User: What chemical problem does this site on a SET domain-containing protein from Spongiibacteraceae pose for an 89-residue minibinder?

Target: MAKCYQVGKSEIHGKGLFARQDIAQGALLGICATRAVNEAGLHTLTMSDGSLVDVTCSLKYINHHKSLNVIYYDDFSVVALRNISAGEELLHDYGDEWP

Starting binder: SSPNLFQRLMEILKGKSEEVAFELFRELRKFIRQKGLDVSDEDIEEFLKSQPELKLSDEQKEQVLEVLKEEAAEFKEMLEENADEDDDD

This is the structural model for those sequences.
């Protein structure tokens, strides 16, 4: 049970995910637990073949922000894009989803 | 603090972008998901041979292979932890 992140209160949006320790660039933070779904919801990822999955583990709490420091890959892995200090909020970006 | 696998890979791949290193690890994890948890060191060597655009020297190939084996071991461990947490029934 040595997760490098924890759920906390975000100033951006409700709950967020925060680094528990320094995280090195390129580190694998975790692998999303997922469930196939038929309709997009709050925590849904669109796969490269067009299918939809919901993230069902705490990695769903990573909030969206243009100052991103992690990325979700289509193999469900979540990876640090740069060094992240303990206490920083983990943030990702949907690309053009937000203006 | 100890050097991480990504930093080791970047040092071996001098002159290549960070994107190349991220993509190599991503492709390795995708390969492991498709092969399953019984993927062998020989399978990982074959995976590396399928990446000819990297243009690695023989020495670089040996060094990258060791990094990939370690990354694969970490990924397999995470996959096994997820499976153990979701006992059927």

Expert: The binder must cover greasy strand and loop surfaces while satisfying the polar groups beside them. Its helix 2 faces the target's Gln25, Tyr73, Asp74, Asp75 and Val79, and helix 4 meets the target's Leu28 and Ile31. All structures and outcomes here are model predictions, untested by experiment.

User: Each design is compared with the parent sequence, the best so far. Classify the effect of E18Q, M78Q and N82E on binding.

Expert: Decreased, by prediction. Gln18 keeps the hydrogen bond to target Gln25. On helix 4, Gln78 loses methionine's contact with target Leu29 and Gly30, while Glu82 settles against target Ile31. Polar groups may suit this greasy patch poorly.

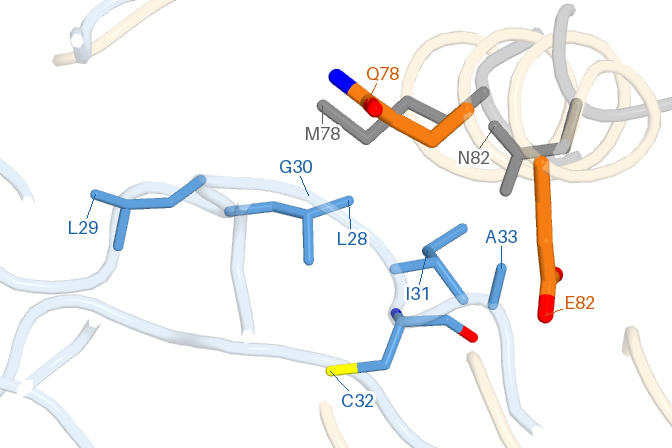
M78Q and N82E beside target Leu28 through Ala33, with old side chains gray, new ones orange and target residues blue. Dashes in these pictures mark polar contacts in a single prediction; the discussion ignores those that don't recur across predictions.

User: Describe the binding consequence of R33E, F75L and M78F or two.

Expert: Steep predicted decline. No reliable pose emerges. In the parent sequence, Arg33 hydrogen-bonds to the backbone of target Asp75, where glutamate could be repelled. The other substitutions reshape the side chains covering target Leu28 and Ile31, so blame cannot be assigned.

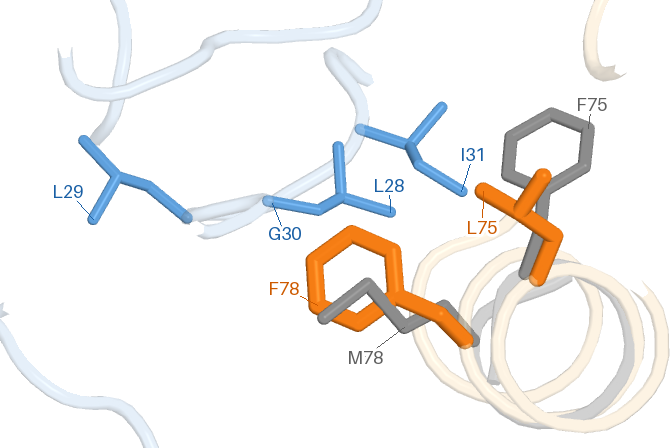
M78F and F75L overlaid on the earlier pose, near target Leu28 through Ile31.

User: Would a design with E18T and R29Y bind better or worse than the parent sequence?

Expert: Far worse, the model predicts, with no dependable placement. Helix 2's Arg29 forms a salt bridge with target Asp75 and a hydrogen bond to target Ser77. Tyrosine cannot supply that charge, and Thr18 may fall short of target Gln25.

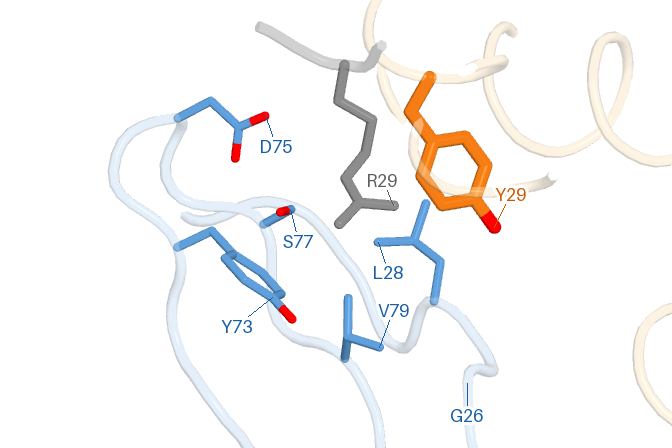
R29Y near target Tyr73, Asp75 and Ser77.

User: Is binding worse or better with E18D and R26A?

Expert: Better, as modelled, and this becomes the parent sequence. Asp18 still hydrogen-bonds to target Gln25. Ala26 gives up the salt bridge to target Asp74 but stays against target Tyr73, and binder Arg29 now also packs against target Asp75. Perhaps a small residue lets helix 2 seat more snugly.

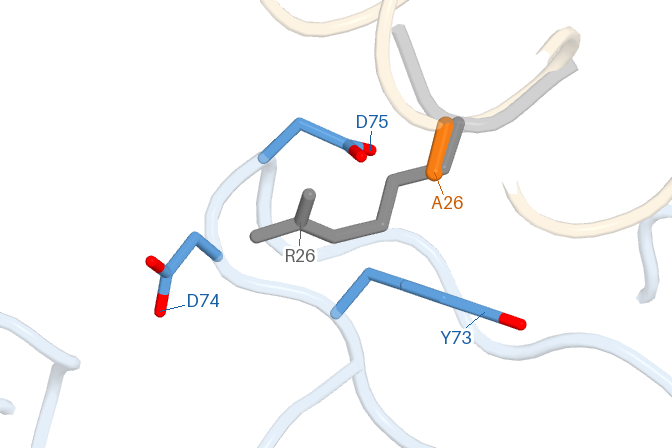
R26A beside target Tyr73, Asp74 and Asp75.

User: Does a design with F6Y, R33Q and D87Y bind less or more avidly?

Expert: Much less avidly, in the prediction. Helix 1's Tyr6 still lies against target Gln25 and Gly26, and Gln33 keeps the backbone hydrogen bond to target Asp75. Tyr87 loses a faint tail contact, and binder Asp18 releases target Gln25. These modest changes do not readily explain the drop.

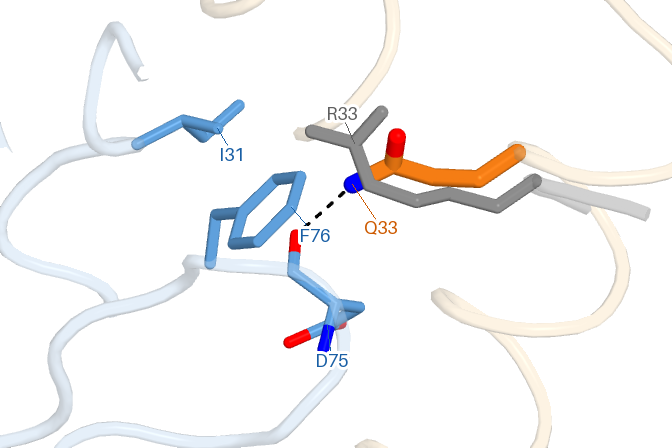
R33Q near target Ile31, Asp75 and Phe76.

User: Classify the effect of E19K, F75Y and D86E.

Expert: Increased predicted binding, so all three carry forward. Helix 4's Tyr75 retains phenylalanine's packing on target Ile31 and Asp75 and adds a hydrogen bond to that aspartate. The hydroxyl plausibly helps, though it is not tested alone. Binder positions 19 and 86 make no stable contact before or after.

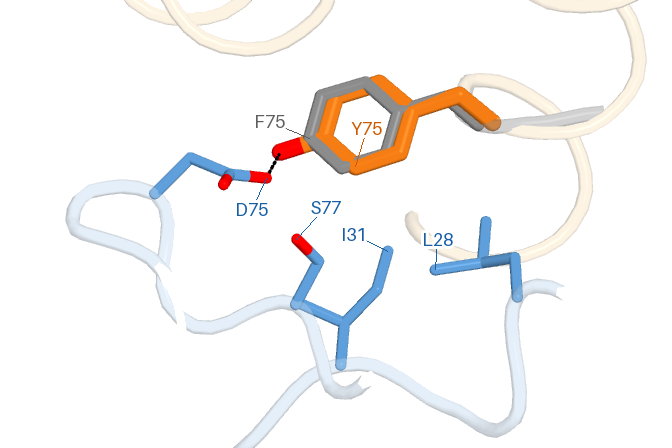
F75Y among target Leu28, Ile31, Asp75 and Ser77.

User: Briefly, what follows from R29L, Y75H and D89H?

Expert: A large predicted decline, without a trustworthy pose. Leucine cannot reproduce Arg29's bonds to target Asp75 and Ser77, and His75 is shorter than the tyrosine reaching that same aspartate. The tail's Asp89 only grazes the target in the parent sequence, so it seems less likely to matter.

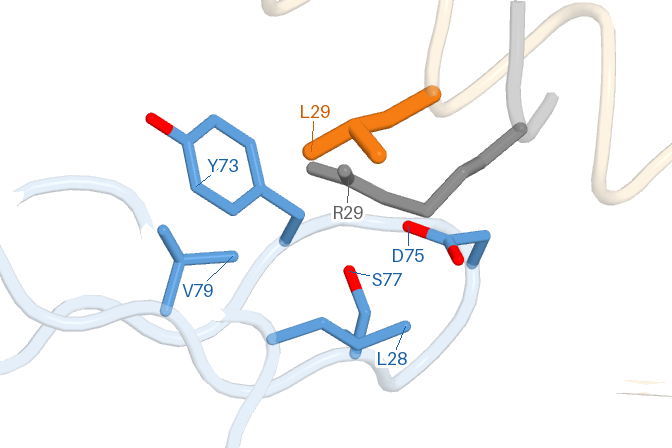
R29L overlaid on the earlier pose, near target Asp75 and Ser77.

User: Would F22H, D84E and D88F make a better or worse binder?

Expert: Worse, by prediction. Helix 2's Phe22 covers target Gln25, Gly26, Val79 and Leu81. His22 turns instead to target Tyr73 and Trp98, hydrogen-bonding to the tyrosine, which probably repays little of the lost packing. Glu84 makes no contact, Phe88 loses a backbone hydrogen bond to target Tyr61, and binder Asp18 releases target Gln25.

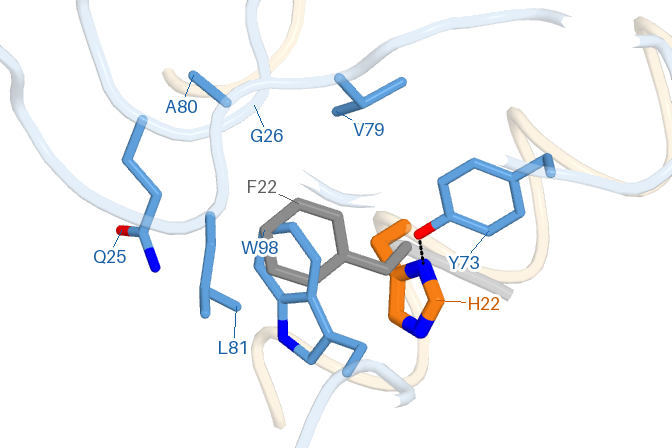
F22H among target Tyr73, Val79, Leu81 and Trp98.

User: Is binding worse or better with N4H and D89E?

Expert: Neither; it is computed to be about the same, and the parent sequence stays. His4 loses asparagine's hydrogen bond to the backbone of target Gln25, while Glu89 still only brushes the target. These terminal contacts appear to contribute little.

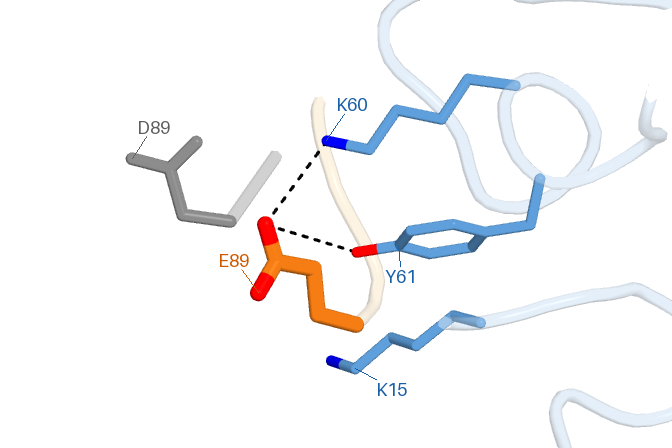
D89E near target Lys15, Lys60 and Tyr61, with the old binder overlaid on the new pose.

User: Do F6T, Y75I and N82W make it bind less or more avidly?

Expert: Far less avidly, the model suggests. Thr6 keeps target Gly26 but loses Gln25, and Ile75 has no lasting contact. Trp82 spreads over target Leu28, Gly30 and Ile31, but the pose shifts, and binder Met78 and Leu79 leave that isoleucine. The bulky indole may displace its neighbors, or the lost aromatic rings may loosen the fit.

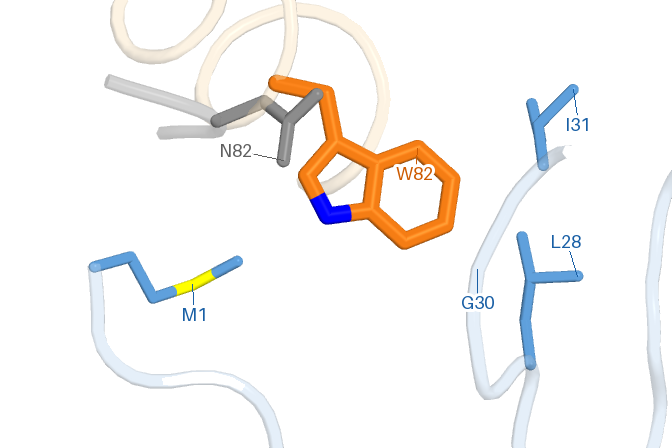
N82W near target Leu28, Gly30 and Ile31, with the old binder overlaid on the new pose.

User: Classify the effect of N82Y, D84W and D88W.

Expert: Essentially unchanged in the model, so none is kept. Tyr82 trades a hydrogen bond to the backbone of target Ile31 for packing on target Lys3. Trp84 finds no partner, and Trp88 loses the bond to target Tyr61, merely skimming Ser58. Large rings apparently add little at this edge.

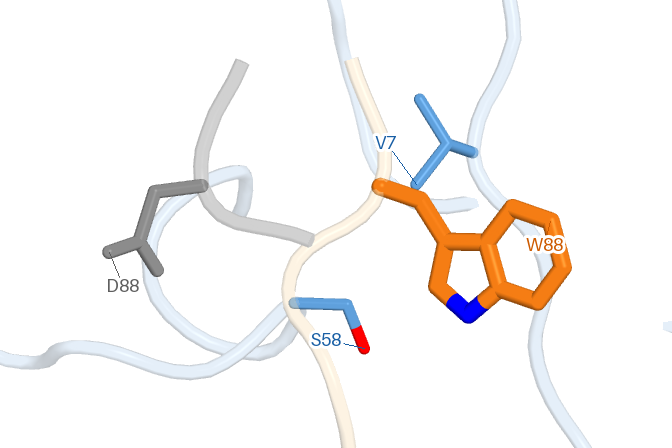
D88W near target Val7 and Ser58, with the old binder overlaid on the new pose.

User: In a word or two, what comes of F22L, A26I and R29V?

Expert: Sharp predicted decline. No convincing complex forms. Along one face of helix 2, the design removes the ring covering target Val79 and Leu81, adds bulk beside target Tyr73 and deletes the charge paired with target Asp75. Any of these could contribute.

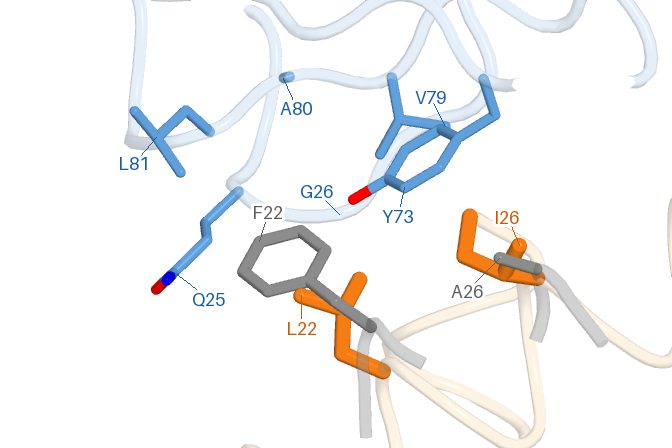
F22L and A26I near target Tyr73, Val79 and Leu81.

User: Would N4I, E71I and D87I bind better or worse than the parent sequence?

Expert: About the same, as predicted, so they are not adopted. Ile4 loses the bond to target Gln25, and Ile71 loses a light touch on target Leu28. Ile87 meets target Thr56 and the binder's N-terminus gains contacts, but its Met78 leaves target Ile31. Gains and losses may cancel.

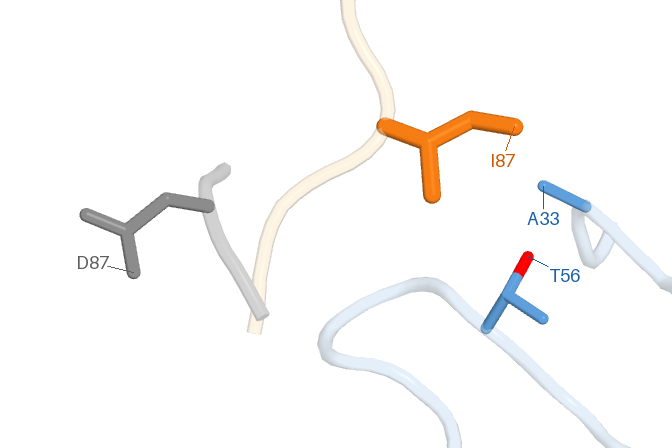
D87I near target Ala33 and Thr56, with the old binder overlaid on the new pose.

User: Is binding worse or better with R29T and D88R?

Expert: Much worse, by prediction, and the placement is uncertain. Threonine is short and neutral, unable to replace arginine's bridge to target Asp75. Since the preceding designs tolerate losing binder Asp88's bond to target Tyr61, R29T is the likelier cause.

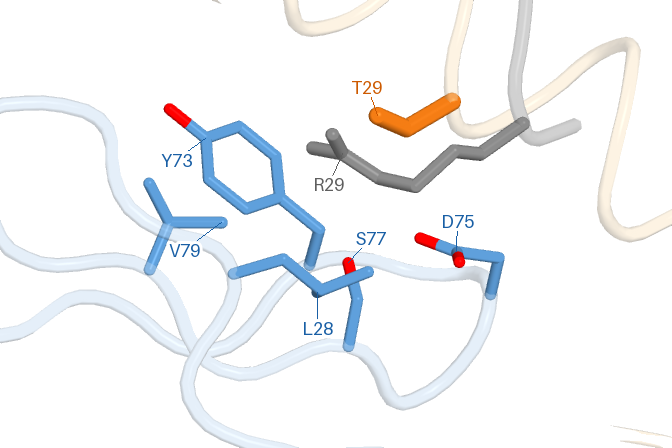
R29T overlaid on the earlier pose, near target Asp75 and Ser77.

User: With K30L, E71Y and N82L, does it bind less or more avidly?

Expert: More avidly, as computed, giving a new parent sequence. Leu30 rests against target Asp74 and Asp75, which lysine only skims. Leu82 exchanges asparagine's backbone hydrogen bond for packing on target Ile31 and Ala33, while Tyr71, like glutamate, just grazes target Leu28. The leucines plausibly extend the buried surface of both helices.

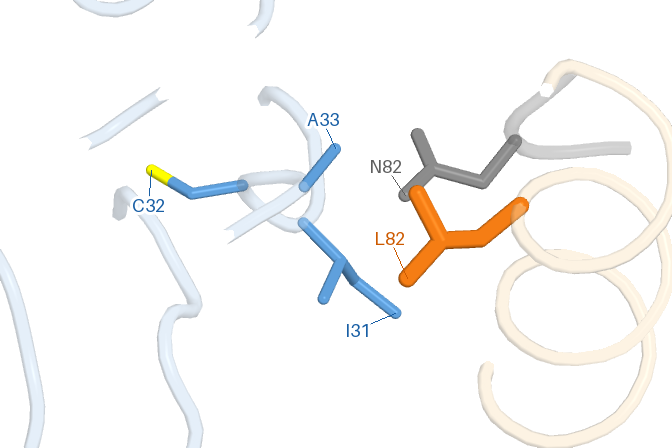
N82L beside target Ile31, Cys32 and Ala33.

User: Classify the effect of F6N and R29A.

Expert: Greatly decreased, in the prediction. Asn6 loses packing on target Gln25, and binder Asp18 loses its bond there. Ala29 still touches target Asp75, but the salt bridge and the hydrogen bond to target Ser77 vanish. Both ends of the contact surface probably suffer.

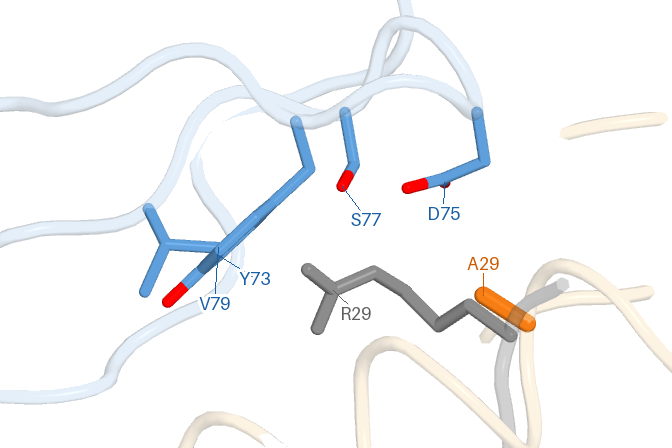
R29A near target Tyr73, Asp75, Ser77 and Val79.

User: Describe the consequence of F22H and E23L.

Expert: Decline, as modelled. Phe22 nestles against target Gln25, Gly26, Val79, Leu81 and Trp98, whereas His22 makes only glancing contacts. Binder position 23 has no stable contact either way, suggesting that the smaller, more polar ring fills this patch poorly.

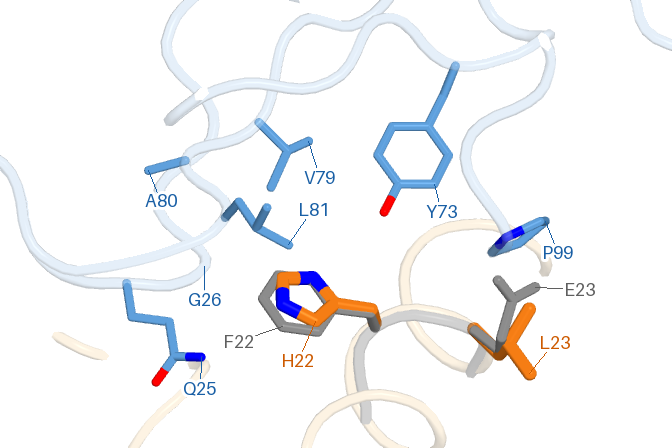
F22H and E23L near target Gln25, Tyr73, Val79 and Leu81.

User: Which design is best overall?

Expert: The one carrying E18D, E19K, R26A, K30L, E71Y, F75Y, N82L and D86E, predicted to bind far better than the start.

Final binder: SSPNLFQRLMEILKGKSDKVAFELFAELRLFIRQKGLDVSDEDIEEFLKSQPELKLSDEQKEQVLEVLKEYAAEYKEMLEELADEEDDD

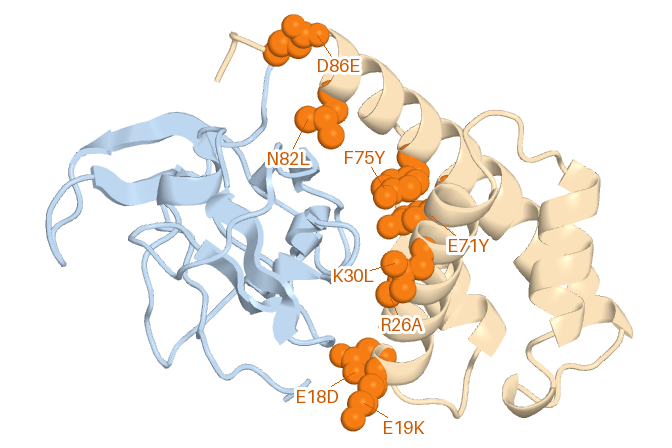
The final complex, with the target pale blue, the binder pale orange and substituted side chains as orange spheres.

User: What does this target want from a binder?

Expert: On helix 2, the predictions favor Arg29 pairing with target Asp75 and Ser77, and Phe22 covering target Val79 and Leu81. Around them sit a short acid at 18 for target Gln25, a small residue at 26 against target Tyr73, and Leu30 and Arg33 beside target Asp75. Helix 1 does best with Phe6 over target Gln25 and Gly26.

On helix 4, they favor Tyr75, which both packs and hydrogen-bonds, with flexible or branched hydrophobes at 78, 79 and 82 around target Ile31.

They disfavor replacing binder Arg29, Phe22 or Phe6, or shrinking Tyr75, and decorating the termini brings no clear gain. Because the substitutions come in groups, each individual preference remains an inference.